# Minibinder edits against a CDI immunity protein

The target is a CDI immunity protein domain-containing protein from Gammaproteobacteria.

Target sequence: MDKIYNELFSQSFPSDEQLVEFALKRHGYCMDNGYYGVTYPDDLDEYEREVEGQCIPEGMLRINYWDGSENESLVSERDYLSALKNYLTRKGNKELARCLTAA

Starting binder sequence: NGFEEDAKDPDIRPMIDLREEILKIVASIIYAIYGKKDPKLAERLAAEKRADINMFFVKLIRRYKKAKQ

Here is the predicted structure of the unmutated complex.
Amino acid sequence: MDKIYNELFSQSFPSDEQLVEFALKRHGYCMDNGYYGVTYPDDLDEYEREVEGQCIPEGMLRINYWDGSENESLVSERDYLSALKNYLTRKGNKELARCLTAA
Amino acid sequence: NGFEEDAKDPDIRPMIDLREEILKIVASIIYAIYGKKDPKLAERLAAEKRADINMFFVKLIRRYKKAKQ
Repeated sequence: MDKIYNELFSQSFPSDEQLVEFALKRHGYCMDNGYYGVTYPDDLDEYEREVEGQCIPEGMLRINYWDGSENESLVSERDYLSALKNYLTRKGNKELARCLTAA
Repeated sequence: NGFEEDAKDPDIRPMIDLREEILKIVASIIYAIYGKKDPKLAERLAAEKRADINMFFVKLIRRYKKAKQ
């Protein structure tokens, strides 16, 4: 997971500030490269819910990633936020990291 | 990059090119409306729409690929 999270967070879009803003708003995103992204329950469209039968339980989110093929995993929002906070802290961006605990 | 790899399929490339044009148009509209008056709002809205547009095209391309299988 650490390698997946590092690749997820280290892209040019979203920036570190945008990653924090999307996390606080629970707004999904996909990177410009198309392989990595985050989907919250409310980001599922009608086709995904009703035709494909997709469901993301409340308190969870979906990560899309690349490990030699396209993959997706459900993770808890708590674990995702912790991983993002740790990434920002390691990078030296302690002000943004604190936004994830103070919000 | 997934979009770069997907663009190698000539049936998918027009969707990738269209995504790039839509991103430019949407950003231009947002900055035309908000860029001088509230540049931080313009930046936040442009980022939100970029995320929305990227998610839309990834979903569309994945559905196309599944239909080809």

All structures and outcomes here come from computed predictions, not from measurements.

## The binder's N-terminus and third helix

Problem: In the starting binder, the first reference, Phe3 lies against target Asp32, Asn33 and Gly34, Ala47 meets target Gln18, and Lys65 pairs with target Glu70. How do Phe3→Pro, Ala47→Lys and Lys65→His affect binding strength?

Solution: Predicted binding strength decreases. Pro3 shifts to target Tyr35 and Trp66, Lys47 still meets Gln18, and His65 finds no lasting partner. Losing the Glu70 salt bridge may matter, as may losing position 3's backbone hydrogen bond to Asn33.

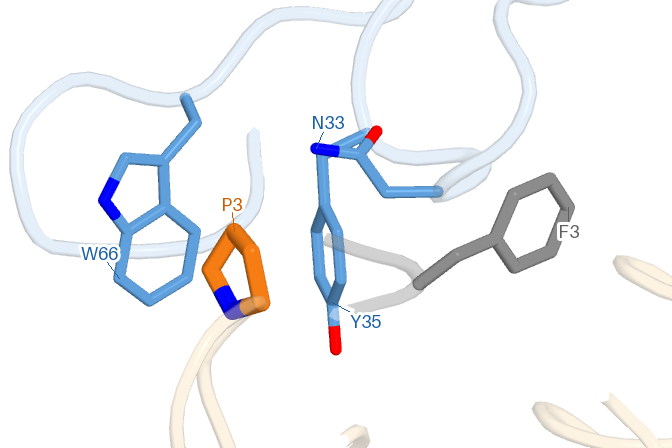
Phe3→Pro near target Asn33, Tyr35 and Trp66, with the old binder overlaid on the new pose, the old side chain gray, the new one orange and target residues blue. These views use one predicted model apiece and draw its polar contacts as dashes; the text follows the consensus of the predictions, so the two can differ.

Problem: Binder Ala51 nestles among target Phe13, Phe22 and Tyr29. Does Ala51→Leu give stronger binding than the reference?

Solution: No, modelled binding weakens. Leucine also reaches target Pro14, but binder Ala47 leaves target Gln18 and Met55 leaves target Cys30. The extra bulk probably unsettles the helix.

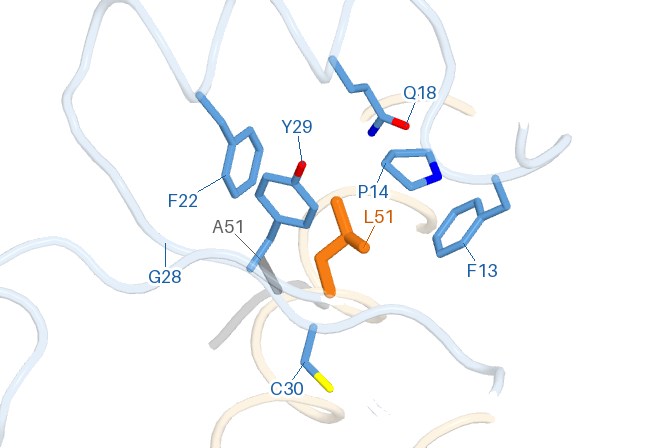
Ala51→Leu among target Phe13, Pro14, Phe22 and Tyr29.

Problem: Binder Met55 stretches over target Gly28, Tyr29 and Cys30. After Met55→Asn, does the design bind more or less avidly?

Solution: Less avidly, the prediction says. Asn55 retains only Tyr29, suggesting that a short polar side chain cannot cover this surface as flexible, nonpolar methionine does.

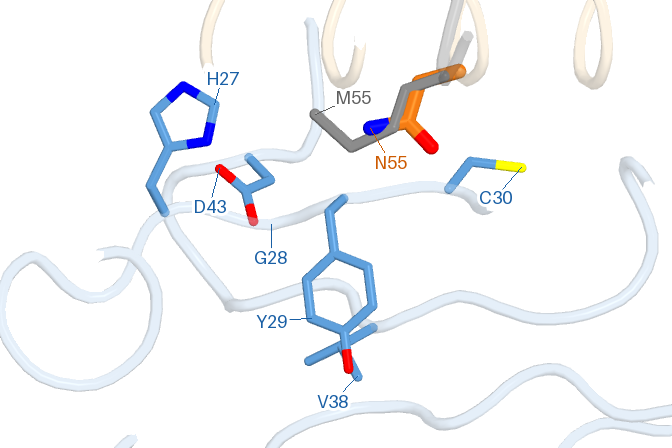
Met55→Asn beside target Gly28, Tyr29 and Cys30.

Problem: Binder Gly2 shares a backbone hydrogen bond with target Asn33, and Val58 rests on target Cys30 and Gly34. Would Gly2→Leu with Val58→Ala make a poorer binder?

Solution: No, a better one is predicted, and it becomes the reference. Leu2 lies against target Tyr35 and Trp66, its backbone hydrogen-bonding to Tyr35. Ala58 only grazes valine's partners, while binder Arg62 gains a hydrogen bond to the Gly34 backbone. Either edit could be responsible.

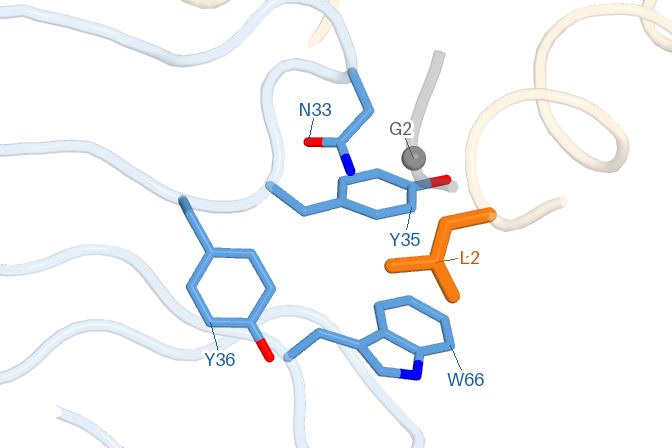
Gly2→Leu near target Asn33, Tyr35 and Trp66, with the old binder overlaid on the new pose.

Problem: Binder Asn54 hydrogen-bonds to target Asp32 and the Cys30 backbone, while Ala58 skims target Cys30 and Gly34. Is binding up, down or flat after Asn54→Phe and Ala58→Gln?

Solution: Down, as computed. Phe54 covers target Cys30, Met31 and Asp32, and Gln58 meets Cys30. Asparagine's hydrogen bonds disappear, along with binder Arg50's salt bridge to Asp32, and the added contact may not repay those losses.

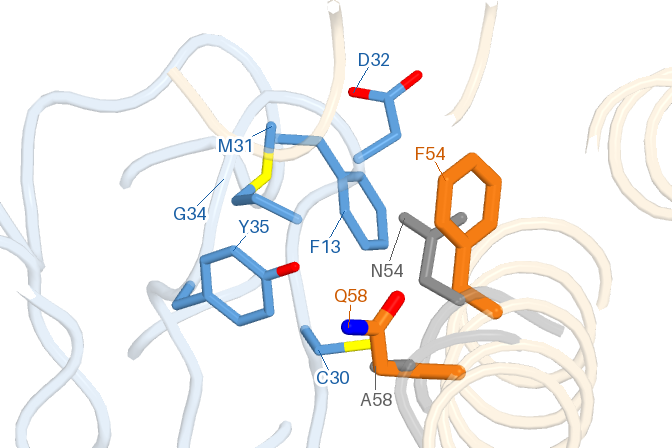
Asn54→Phe and Ala58→Gln near target Cys30, Met31 and Asp32.

Problem: Binder Leu2 contacts target Tyr35 and Trp66. What does Leu2→Ile do to binding strength?

Solution: Predicted strength is essentially unaffected, and leucine stays. Ile2 merely brushes Tyr35, so leucine's aromatic contacts may contribute little.

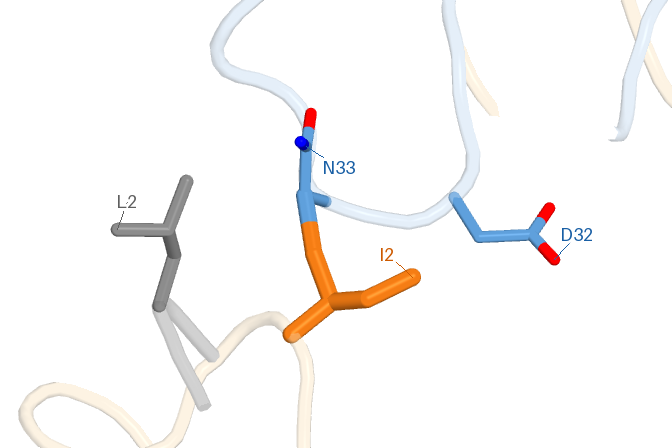
Leu2→Ile near target Asp32 and Asn33, with the old binder overlaid on the new pose.

## The charged flanks and the target's Tyr35 patch

Problem: Binder Arg44 forms a salt bridge with target Glu21 and sits near target Lys25. Does Arg44→Val bring stronger binding?

Solution: Yes, stronger binding is predicted, and Val44 joins the reference. Valine still touches Glu21, and binder Lys40 gains a salt bridge to target Glu17. That pairing, and relief from repulsion by Lys25, may outweigh the lost bridge.

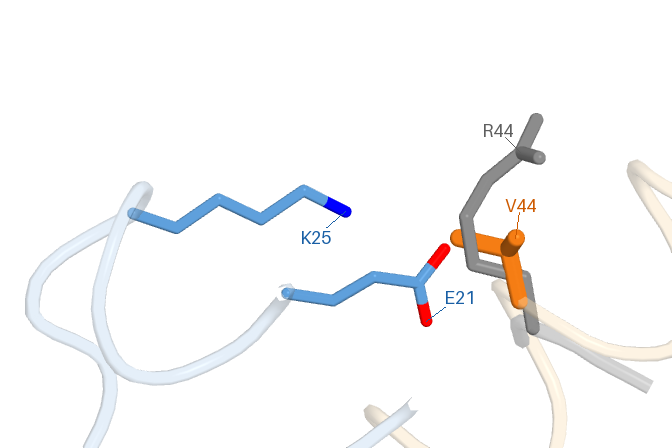
Arg44→Val beside target Glu21 and Lys25.

Problem: Binder Phe3 now contacts target Asp32, Asn33 and Tyr35, Val44 touches target Glu21, and Arg62 pairs with target Glu48 and Glu52. After Phe3→Thr, Val44→Arg and Arg62→Lys, is binding more or less avid?

Solution: Less avid, in the model. Thr3 keeps only Tyr35, Arg44 regains its Glu21 bridge, and Lys62 switches to target Glu72. This design alone cannot apportion the loss.

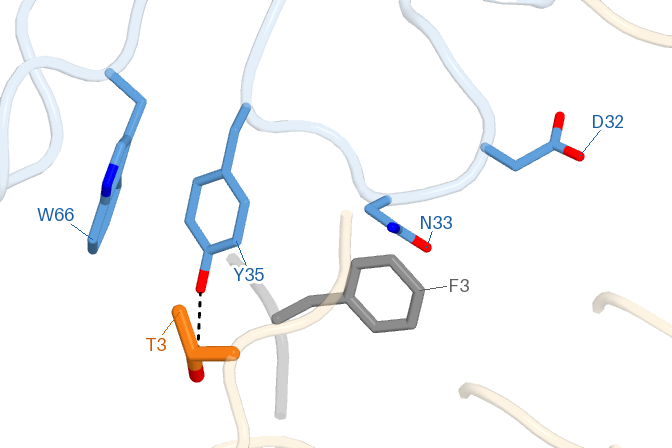
Phe3→Thr near target Asp32, Asn33 and Tyr35.

Problem: Suppose only Phe3→Thr and Arg62→Lys are made, from those same contacts, leaving Val44 in place. Would the binder be poorer?

Solution: Yes, a poorer one is predicted, even without Arg44. Thr3 again keeps only target Tyr35, Lys62 turns to target Glu72, and binder Asp6 loses its hydrogen bond to Tyr35. Thinner contact around that ring may contribute.

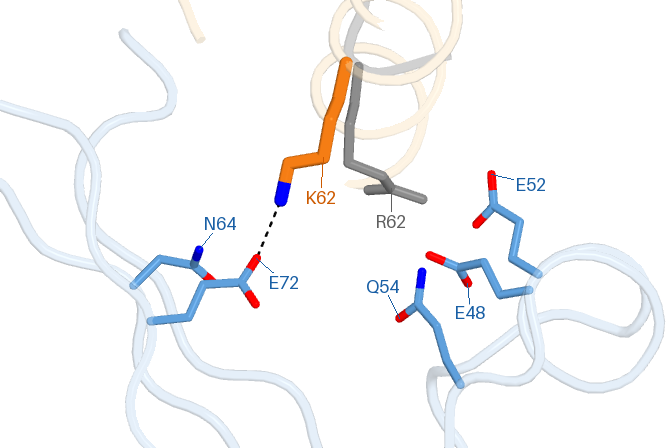
Arg62→Lys near target Glu48, Glu52 and Glu72.

Problem: In this reference, Leu2 rests on target Tyr36 and Trp66, while Arg63 lies against target Tyr47 and bridges to Asp45 and Glu52. Up, down or flat: binding after Leu2→Trp and Arg63→His?

Solution: Down, by prediction. Trp2 finds no stable contact, His63 offers just a hydrogen bond to Glu52, and binder Lys40 loses target Glu17. Shorter, mostly neutral histidine plausibly suits this acidic patch less, though its effect is not isolated.

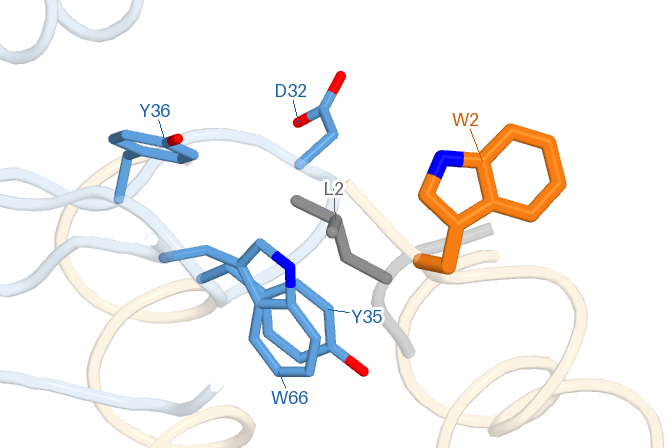
Leu2→Trp near target Tyr35, Tyr36 and Trp66.

Problem: Binder Leu2 meets target Tyr36 and Trp66, Phe3 meets target Asp32, Asn33 and Tyr35, and Arg62 pairs with target Glu48 and Glu52. What is the impact of Leu2→Gly, Phe3→Thr and Arg62→Lys together?

Solution: Predicted binding strength increases, and all three edits enter the reference. Gly2 makes little contact, but binder Asn1 settles onto Tyr35 and Trp66. Thr3 touches Asp32 and Tyr35, and Lys62 pairs with target Glu72 despite nearby target Arg62. The other two edits lose ground with Leu2 present, so glycine makes the difference in this setting, perhaps by letting the N-terminus reposition.

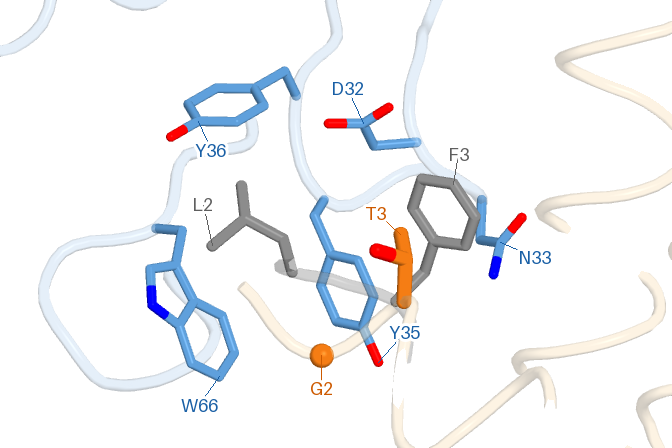
Phe3→Thr and Leu2→Gly near target Asp32, Tyr35 and Trp66.

Problem: Binder Thr3 touches target Asp32 and Tyr35. Does Thr3→Leu strengthen binding?

Solution: No, computed binding roughly matches the reference, which keeps threonine. Leu3 and binder Ile16 both add contact with target Asn33, without evident benefit.

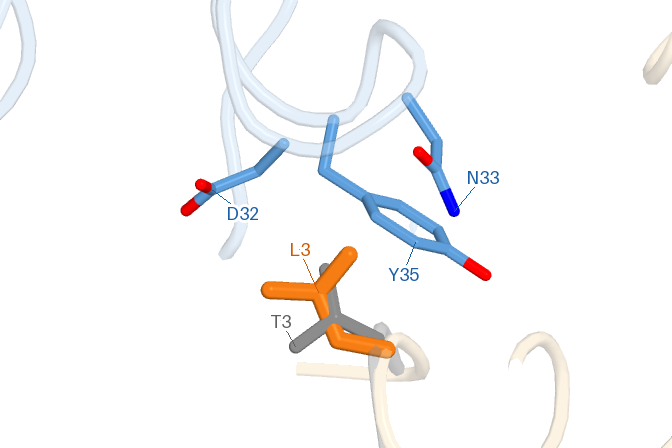
Thr3→Leu beside target Asp32, Asn33 and Tyr35.

## The target's aromatic pocket and neighbouring strand

Problem: Binder Glu48 pairs with target Lys25, and Ala51 sits among target Phe13, Phe22 and Tyr29. After Glu48→Met and Ala51→Phe, does the design bind more or less avidly?

Solution: Far less avidly, as modelled. Met48 trades the salt bridge for Phe22, while Phe51 leaves Phe13 and spreads to target Pro14, Gln18 and Met31. Binder Asn54 loses its hydrogen bond to target Cys30. The ring may displace the helix, though either edit could hurt.

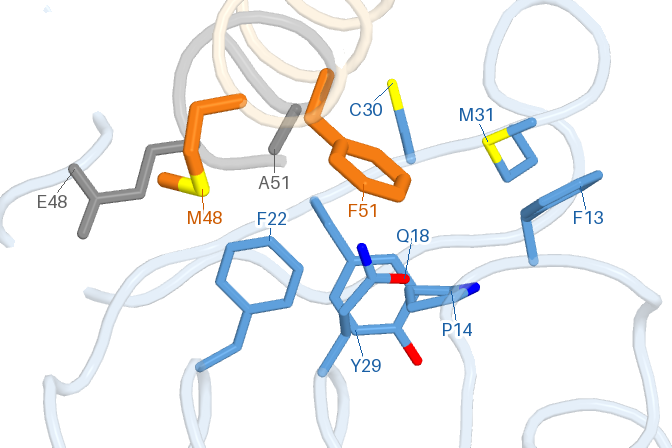
Ala51→Phe and Glu48→Met near target Phe13, Phe22 and Tyr29.

Problem: Suppose Ala51→Leu alone is made in that same aromatic pocket, now in the current reference. Would the binder be poorer?

Solution: Yes, a much poorer one is predicted. Leucine touches the same rings as alanine, and binder Asn1 loses target Tyr35. The contacts hardly explain so large a drop, but crowding is plausible.

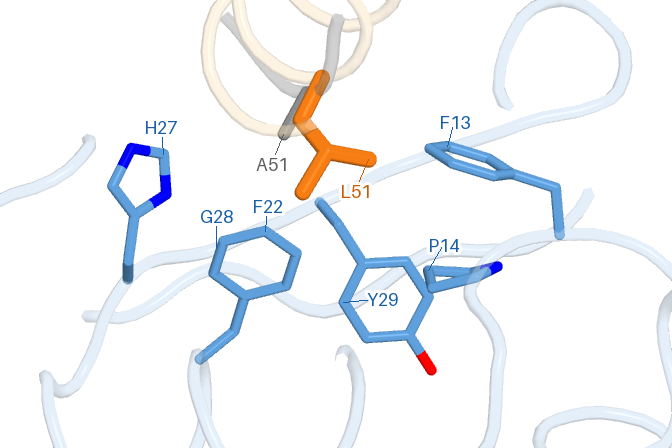
Ala51→Leu among target Phe13, Phe22 and Tyr29.

Problem: Binder Ala58 lightly brushes target Cys30, Asn33 and Gly34. Is binding up, down or flat after Ala58→Tyr?

Solution: Sharply down, in the prediction. Tyr58 contacts target Cys30, Gly34 and Tyr35 and hydrogen-bonds to target Asn64. However, binder Asn1 and Asp6 no longer rest on Tyr35, and Asn1 also leaves target Trp66. The large ring seems to compete with the binder's own N-terminus.

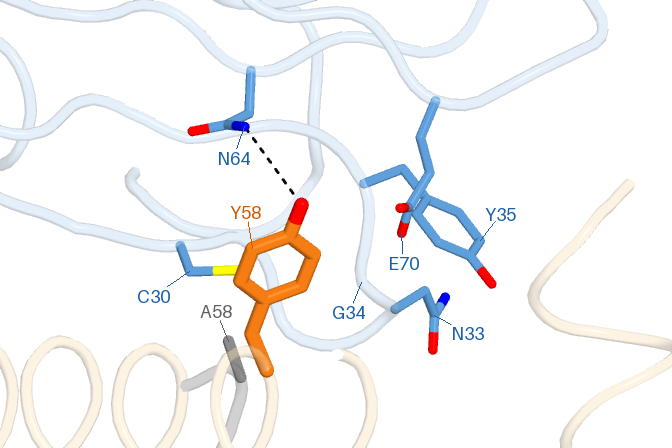
Ala58→Tyr near target Cys30, Gly34, Tyr35 and Asn64.

Problem: Binder Gly2 grazes target Tyr35 and Trp66, and Ala51 faces target Phe13, Phe22 and Tyr29. How do Gly2→Ile and Ala51→Val affect binding strength?

Solution: Predicted strength decreases greatly. The binder cannot be placed reliably, so there are no new contacts to interpret. Branched valine might crowd the pocket, but isoleucine's share is unknown.

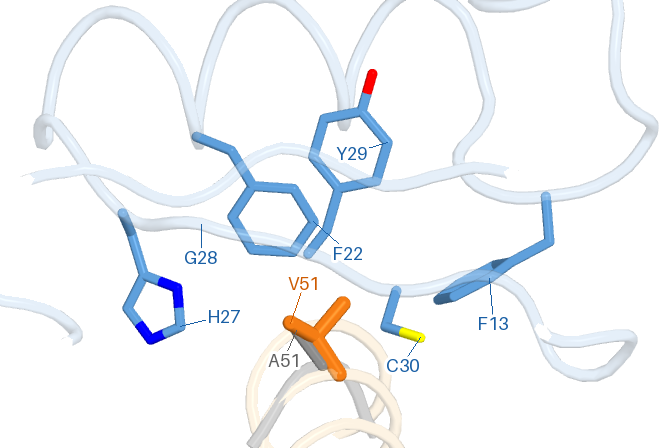
Ala51→Val with target Phe13, Phe22 and Tyr29.

Problem: Binder Asn1 hydrogen-bonds to target Asp32 and rests on Tyr35 and Trp66, Asp52 hydrogen-bonds to target His27, and Lys62 pairs with target Glu72. Do Asn1→Met, Asp52→Leu and Lys62→Tyr bring stronger binding?

Solution: No, modelled binding weakens greatly. Met1 moves to target Gly34, Leu52 touches His27 without a hydrogen bond, and Tyr62 has no consistent partner. The combined loss of polar pairings is a likely cause.

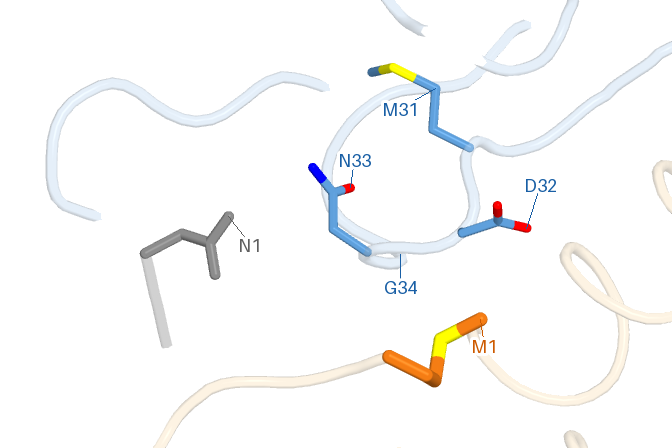
Asn1→Met near target Asp32, Asn33 and Gly34, with the old binder overlaid on the new pose.

Problem: Binder Gly2 skims target Tyr35 and Trp66, Asn54 hydrogen-bonds to the target's Cys30 backbone, and Ile61 leans on target Asn33. After Gly2→Phe, Asn54→Phe and Ile61→Thr, is binding more or less avid?

Solution: Far less avid, by prediction. Phe2 occupies target Asp32, Tyr35 and Trp66 as binder Asn1 leaves those rings. Phe54 meets target Phe13, Cys30 and Met31, and Thr61 scarcely reaches Asn33. Lost hydrogen bonds, from Asn54 to Cys30 and from binder Asp6 to Tyr35, may outweigh the added nonpolar contact.

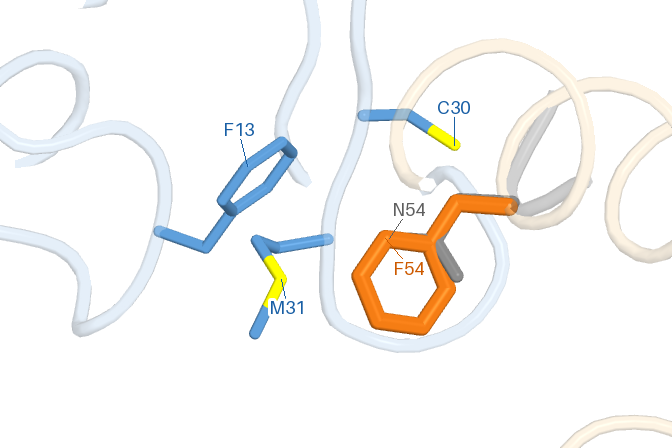
Asn54→Phe beside target Phe13, Cys30 and Met31.

## The whole interface

The best design carries Phe3→Thr, Arg44→Val, Val58→Ala and Arg62→Lys, with position 2 back at glycine. Its modelled interface is confident, and its predicted binding is far better than the starting binder's.

Final binder sequence: NGTEEDAKDPDIRPMIDLREEILKIVASIIYAIYGKKDPKLAEVLAAEKRADINMFFAKLIKRYKKAKQ

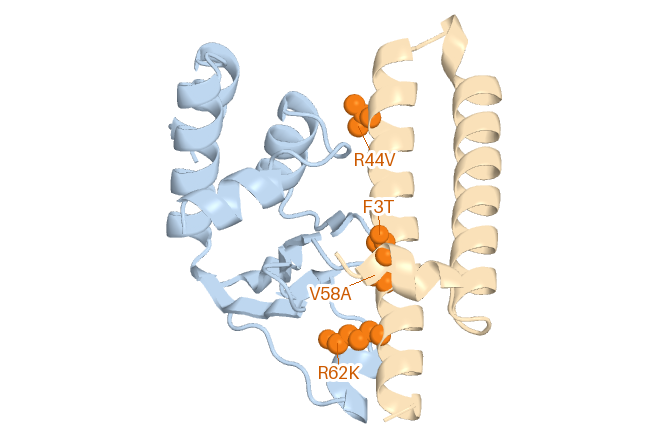
The final complex, with the target pale blue, the binder pale orange and side chains that differ from the start shown as orange spheres.

The predictions favor a third helix that lies close to the target. At its centre, binder Ala51 fits among target Phe13, Phe22 and Tyr29, and long, nonpolar Met55 covers target Gly28 to Cys30. Binder position 58 does best small. Asn54 and Asp52 supply hydrogen bonds to the target's Cys30 backbone and His27, although the evidence for keeping them comes from combined edits.

On the flanks, the predictions prefer valine to arginine at binder position 44. The favored design also matches charges: binder Lys40 with target Glu17, Glu48 with target Lys25, and Lys59, Lys62, Arg63 and Lys65 with the target's acidic Asp45, Glu48, Glu52, Glu70 and Glu72. At the N-terminus, preferences depend on context. Alongside Thr3 and Lys62, Gly2 is favored, with Asn1 and Asp6 engaging target Tyr35, and leucine then serves about as well as threonine at position 3.

The predictions argue against enlarging binder position 51, placing a bulky ring at 58, shortening Met55 to a polar residue, or exchanging hydrogen bonds and salt bridges for extra bulk.